# A minibinder against an LTD domain-containing protein

The surface that the binder covered on this LTD domain-containing protein comprised an exposed strand edge near the N terminus, an adjoining sheet face rich in aromatic side chains, and flanking loops. The binder, 92 residues long, paired its fifth strand with that edge and laid its other strands against the face.

Target sequence: MANSATINVTATLLPDTISKVIEGSCTISPADANDKWYYKFTNVSNSSTDLIAGYFLDYTGIDDDTAPTAVASADKVNFLFIKNTHASADVYIVLDAGTASTSVGDGIKIAAGHSWFGNLPNTTVADIHAITSTGTVDCVVAALLDDVA

Starting binder: GSKREFDKDGNLIKLIQIDNNDNGEQYIVTDLTYTVEIIEEDIIDEDGKKKKRKRRINKLTYIEKIFDKDDKDKQLFKLTMTMTYTQVKDLN

In silico complex, binder last:
């Protein structure tokens, strides 16, 4: 039996007379057991900054007997989830190491109250930047990383 | 507005908000659960000898429901995402 990560997504659109379901799943096989799991309630500012900055939550082991490992800029991001929890402000992210901005044609817009997620086959922590449309925005950020330095 | 609930560790577990988008105002309810479950079990290896297996199961469940603003009983959309990461260690 090996270490494993599974992501399952089910989206159900429930119109008055027709229900449509969109489903997807993926399995990610980590290279080793440690330094993969990231989850943080994250404050995003109105200046472009790194979205992921903090510590792995899997504590480098199954026994939780070591200090948390800090996420490094070169670590890989295999899967990213972000939820904008703000009532009205938008969050914009880039995945290409560019400066996050609210300009037309830049990045991905995550409107207030909405989420975005995806598999990221060629992305590092350093590639992901975020900015708000106004003020600061709290986001739920979850990711499956790979500590590859 | 919005209403937020957190667990004892400071993780968001519930968010209720009204959102404006191209479809008009919508009522959004989000539930999040992060859990860790540790399971120890006796297993029998291929030689018939007993050993212990420890599994640590990390799970994030995200459920987002969107309701009609004027009818909170009329669900328009449901998104469920689960992320599960299982670590395995065989003990003596």
């Amino acid at each position: 039996m090996a270490n494993s990560a599974t992501i399952n997504v089910t989206a159900t659109l429930l119109p008055d007379t027709i229900s449509k379901v969109i489903e997807g799943s993926c399995t990610i096989s980590p290279a080793d057991a440690n330094d993969k799991w990231y989850y943080k309630f994250t404050n995003v500012s109105n200046s472009s900054t790194d979205l992921i900055a903090g510590y792995f939550l899997d504590y480098t082991g199954i026994d939780d007997d070591t200090a948390p490992t800090a996420v490094a800029s070169a670590d890989k991001v295999n899967f990213l989830f972000i939820k904008n929890t703000h009532a009205s402000a938008d969050v914009y992210i880039v995945l290409d190491a560019g400066t996050a901005s609210t300009s037309v044609g830049d990045g991905i817009k995550i409107a207030a109250g909405h989420s975005w997620f995806g598999n990221l086959p060629n992305t590092t922590v350093a590639d992901i930047h975020a900015i708000t449309s106004t003020g600061t925005v709290d986001c739920v950020v979850a990711a499956l990383l790979d500590d590859v330095a | 507005g919005s209403k937020r609930e957190f667990d004892k560790d400071g993780n968001l577990i519930k968010l209720i908000q009204i959102d404006n988008n191209d479809n008009g105002e919508q009522y959004i309810v989000t539930d999040l659960t992060y859990t860790v479950e540790i399971i120890e079990e006796d297993i029998i290896d291929e030689d018939g000898k007993k050993k212990k297996r420890k599994r640590r199961i990390n799970k994030l469940t995200y459920i987002e429901k969107i309701f009609d603003k004027d009818d909170k009983d009329k669900q328009l959309f449901k998104l469920t995402m689960t992320m599960t990461y299982t670590q395995v260690k065989d003990l003596n």

All structures and outcomes here were computed, and none was measured in an experiment. Substitutions were made in the binder, and each variant was compared with the template, the best design up to that point.

## Y34->H

Predicted binding was improved by Y34->H, in the third strand. Histidine kept tyrosine's hydrogen bond to target W37 and its packing against W37 and Y39, while giving up L57. The smaller ring may have fitted better beside these aromatics. This variant became the template.

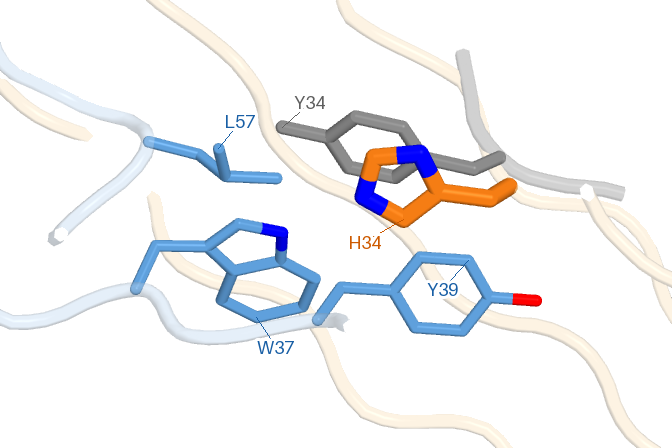
Y34->H beside target W37, Y39 and L57, with the old side chain gray, the new one orange and target residues blue. Each close-up shows one of several predicted models, with close polar atoms joined by dashes; the discussion ignores those that don't recur across predictions.

## H34->W

H34->W ranked far lower. Tryptophan reached target L57 but lost both W37 and Y39, suggesting that it was too bulky to sit where histidine had.

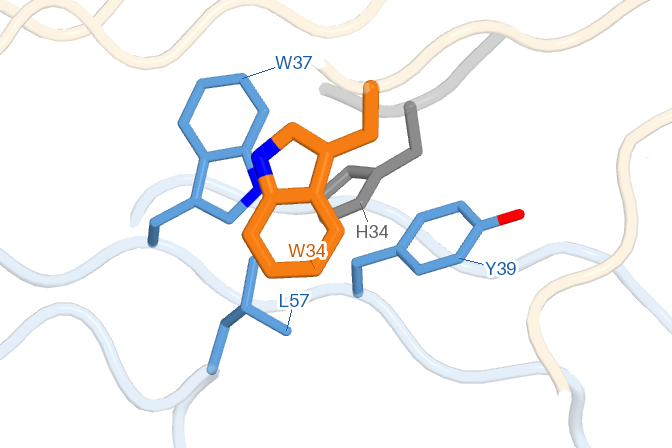
H34->W with target W37, Y39 and L57.

## K59->T

K59->T, in the fourth strand, was predicted to diminish binding. Lysine had only grazed target W37, and threonine made no lasting contact. Binder R56 and Y85 lost hydrogen bonds to the target backbone, but the local contacts offered no explanation.

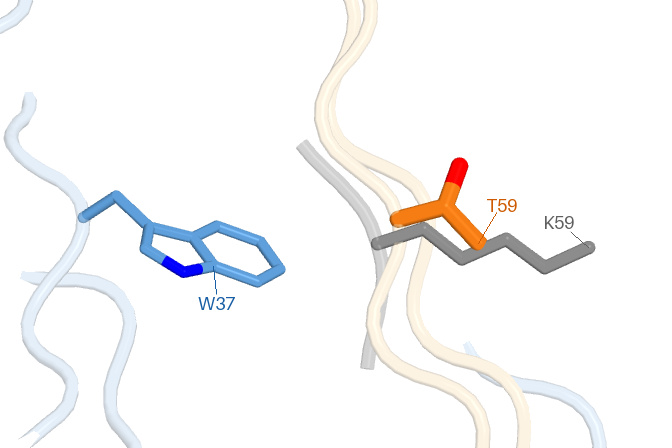
K59->T near target W37.

## H34->Y + R53->A + Q75->L

H34->Y + R53->A + Q75->L came out far behind in the prediction. Tyrosine lacked histidine's hydrogen bond to target W37, alanine gave up arginine's contact with target M1, and leucine met target L14. The return to tyrosine probably contributed, although the effects could not be separated.

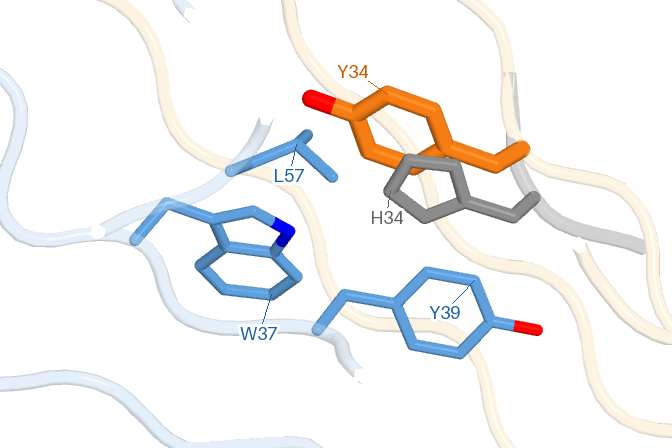
H34->Y with target W37, Y39 and L57.

## Y85->W

Y85->W reduced predicted binding. Tryptophan retained much of this fifth-strand position's packing, but the hydrogen bonds to the backbone of target D32 and A33 disappeared. A larger ring apparently could not make up for the missing hydroxyl.

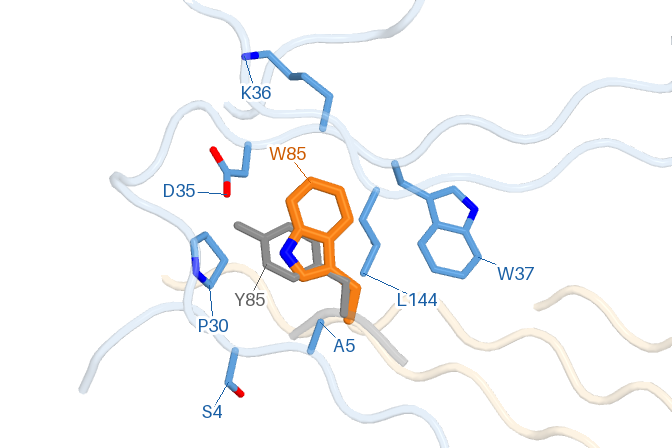
Y85->W among target S4, A5, P30, D35, K36, W37 and L144.

## T86->N

T86->N left predicted binding unchanged. Both residues paired with target S4 through main-chain atoms, which likely made the side chain a secondary matter.

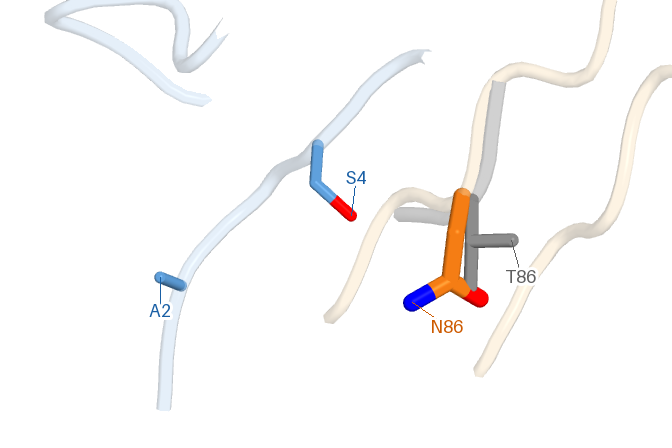
T86->N beside target A2 and S4.

## R56->T + E64->L + T82->Y

R56->T + E64->L + T82->Y ranked far lower. In the template, arginine had hydrogen-bonded to the backbone of target L57 and T60, glutamate had formed a salt bridge with target K83, and threonine had paired with target N8. The variant could not be placed reliably on the target, so its contacts, and the substitution responsible, remained unknown.

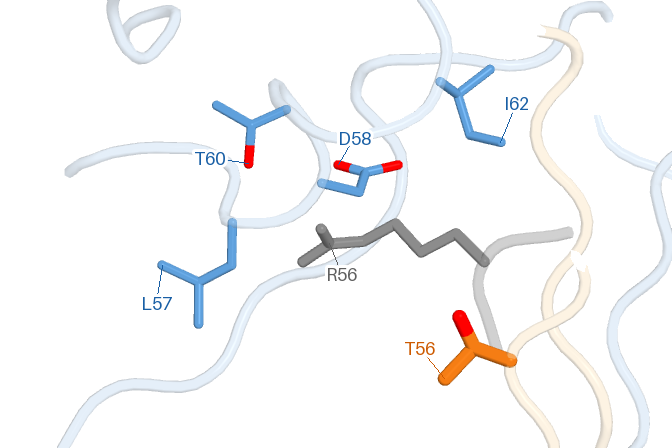
R56->T with target L57, D58, T60 and I62, the variant superimposed on the template's pose.

## L32->Y

Predicted binding was greatly reduced by L32->Y, in the third strand. Tyrosine kept leucine's contact with target V140 and added F81 and K83, while binder Y62 lost touch with target S115. The ring may have crowded a site that binder Y62 already occupied.

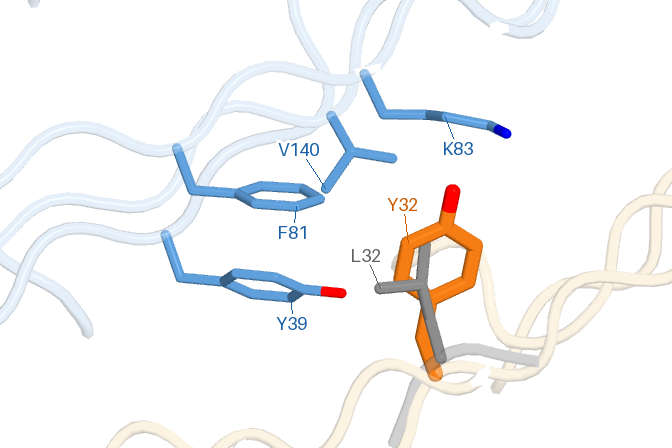
L32->Y among target Y39, F81, K83 and V140.

## H34->M

H34->M ranked about level with the template. Methionine lay against target W37 and Y39 without histidine's hydrogen bond. Given the poorer showing of tyrosine and tryptophan, moderate size seemed to matter more here than that bond. Histidine was retained.

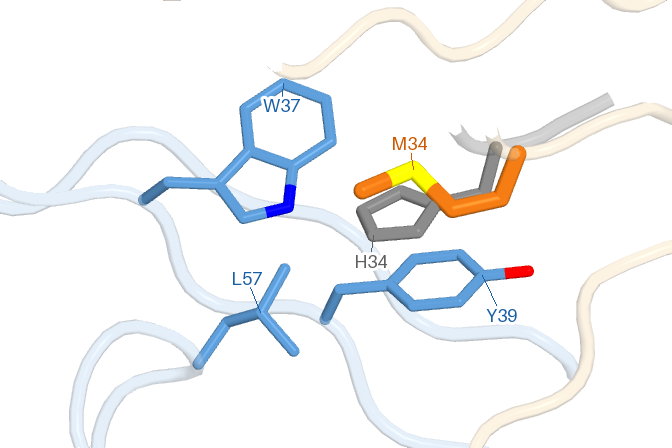
H34->M with target W37, Y39 and L57.

## Q87->Y

Q87->Y, late in the fifth strand, came out behind in the prediction. Glutamine had hydrogen-bonded to target N34, D58 and the backbone of A33, whereas tyrosine merely rested against N3, A33 and I62. Packing was probably a poor exchange for those polar links.

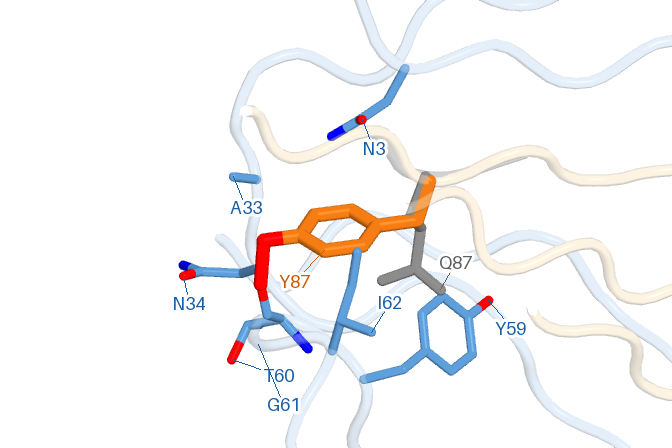
Q87->Y near target N3, A33, N34 and I62.

## M81->V

M81->V was predicted to diminish binding. From the fifth strand, methionine had reached target I7, V9, F79 and F81. Valine touched F117 but lost I7 and F79, and was presumably too short to fill this hydrophobic patch.

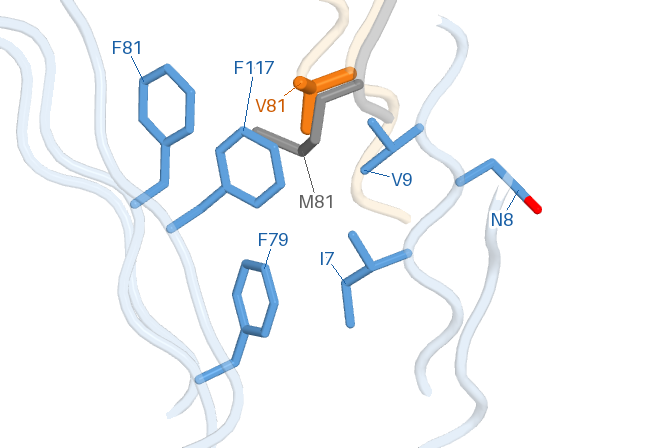
M81->V among target I7, V9, F79, F81 and F117.

## V88->L

Predicted binding was unchanged by V88->L. Leucine preserved the packing against target M1 and the backbone hydrogen bond to N3. Its added contact with A2, at the tip of the target chain, brought no evident benefit.

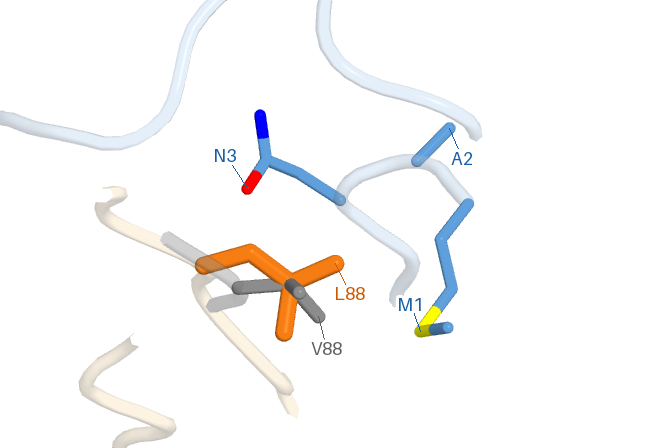
V88->L beside target M1, A2 and N3.

## D19->V

D19->V, in the second strand, was predicted to boost binding. Aspartate had no stable partner in the template, whereas valine settled against target A87 and A112. Binder N20 and N21 also gained hydrogen bonds to the backbones of those alanines. A small nonpolar side chain plausibly let this segment lie closer, and the variant became the template.

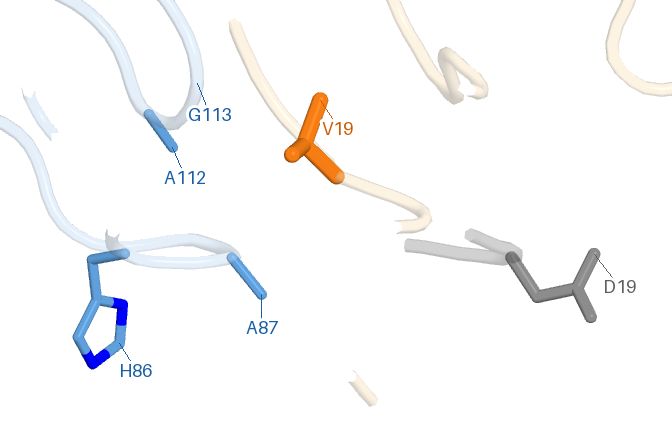
D19->V with target H86, A87, A112 and G113, the previous binder superimposed on the new pose.

## M83->W

M83->W, in the fifth strand, ranked lower. Tryptophan kept methionine's contacts with target I7, F79, A142 and A143 but traded W37 for L144. The rigid indole may have fitted this hydrophobic site less comfortably.

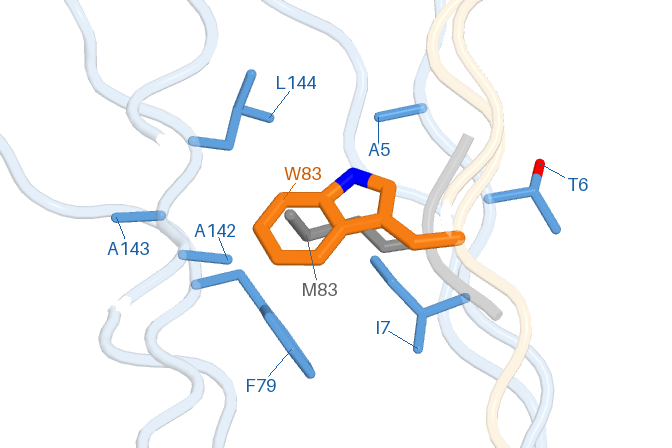
M83->W among target I7, F79, A142, A143 and L144.

## N58->I + M83->V + T84->I

N58->I + M83->V + T84->I came out ahead in the prediction. Binder I58 kept asparagine's contact with target W37 and added Y59, a suitable pair of neighbours for a nonpolar group. Valine held target I7, W37 and F79 but released A142 and A143, and binder I84 maintained the pairing with target T6. The new residues were all beta-branched, which suits strands, but none could be credited from this comparison alone. All three entered the template.

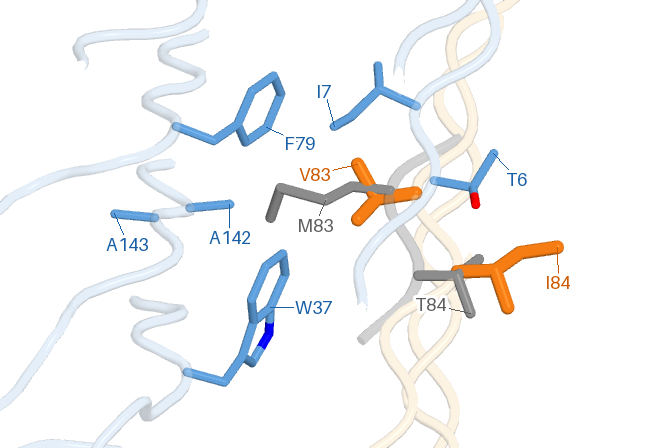
M83->V + T84->I with target T6, I7, W37, F79, A142 and A143.

## Y62->N + Q75->L + I84->T

Y62->N + Q75->L + I84->T left predicted binding unchanged. Asparagine kept tyrosine's packing with target F81 and hydrogen bond to S115 but lost K83. Leucine picked up target L14, and threonine preserved the pairing with target T6. The effects may have been small or may have cancelled, and the template was kept.

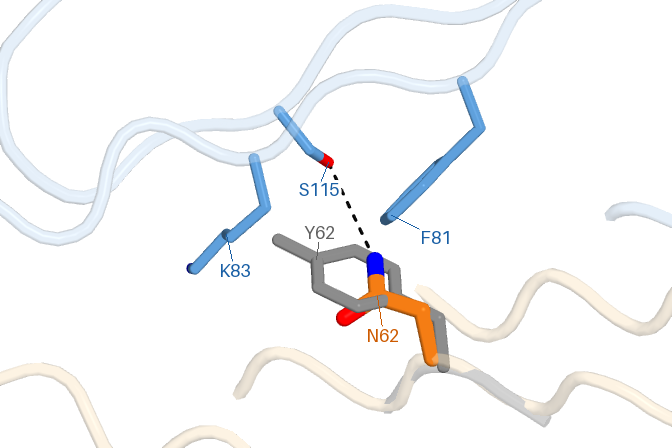
Y62->N beside target F81, K83 and S115.

## I28->H + T30->E + Y85->E

Predicted binding was reduced by I28->H + T30->E + Y85->E. Histidine touched target H114 instead of G113, and binder E30 turned a hydrogen bond with target K83 into a salt bridge. Binder E85 retained only target A5, losing D35, W37 and L144. That loss may have outweighed the gains, though it was not tested alone.

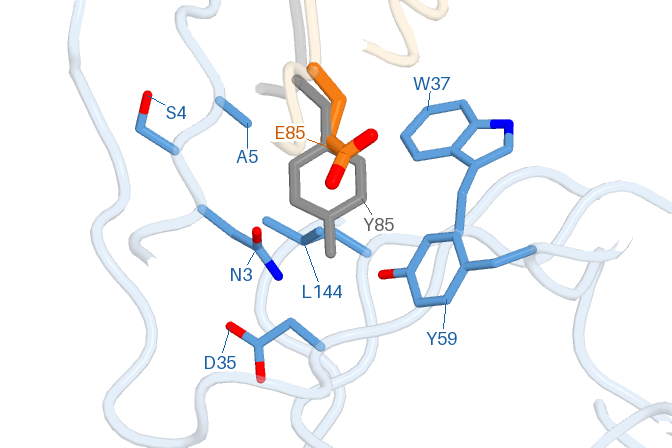
Y85->E near target A5, D35, W37 and L144.

## Y62->V

Y62->V, in the fourth strand, came out level in the prediction and was not carried forward. Valine kept target F81 but lost K83 and S115, while binder E64 gained a hydrogen bond to target S115. The tyrosine's polar contacts thus appeared dispensable or replaceable.

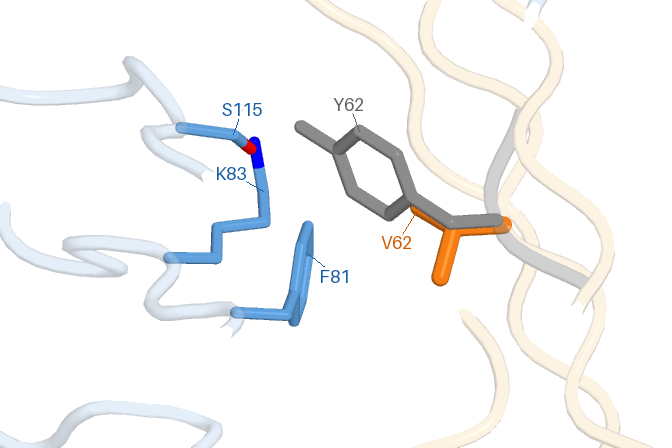
Y62->V beside target F81, K83 and S115.

## The final design

The best design carried D19->V + Y34->H + N58->I + M83->V + T84->I. It ranked far higher than the starting binder, and its interface was predicted with confidence.

Final binder: GSKREFDKDGNLIKLIQIVNNDNGEQYIVTDLTHTVEIIEEDIIDEDGKKKKRKRRIIKLTYIEKIFDKDDKDKQLFKLTMTVIYTQVKDLN

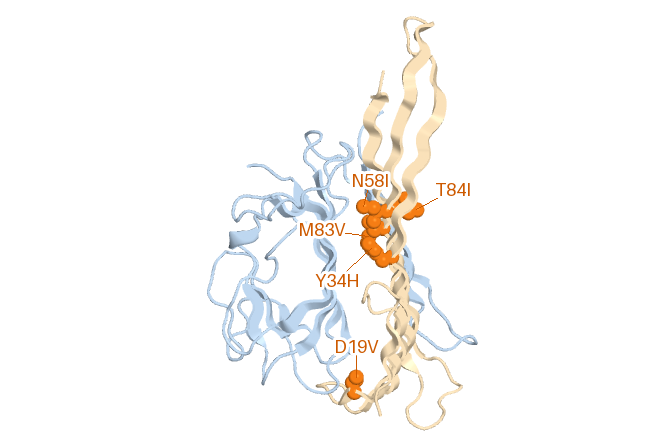
The final complex, with the target pale blue, the binder pale orange and side chains that differ from the start as orange spheres.

## What this target wants from a binder

The predictions favored a fifth strand paired with the target's edge from S4 to T12 and supported by well-sized side chains. Along that binder strand, they preferred a long, flexible methionine at 81, an aliphatic residue over tryptophan at 83, and tyrosine at 85 and glutamine at 87 to hydrogen-bond to the target backbone.

Across the sheet face, they favored a medium-sized histidine or methionine at binder position 34, against target W37 and Y39, and valine over aspartate at binder position 19, against target A87 and A112. Isoleucine at binder position 58 belonged to a favorable combination. Binder R56 and E64, which engaged a target loop and target K83 respectively, seemed worth keeping, although neither was tested alone.

Binder positions 62, 86 and 88 tolerated the replacements tried. The predictions disfavored large aromatics at 32, 34, 83 and 87, tryptophan at 85, a shortened side chain at 81 and, for unclear reasons, threonine at 59.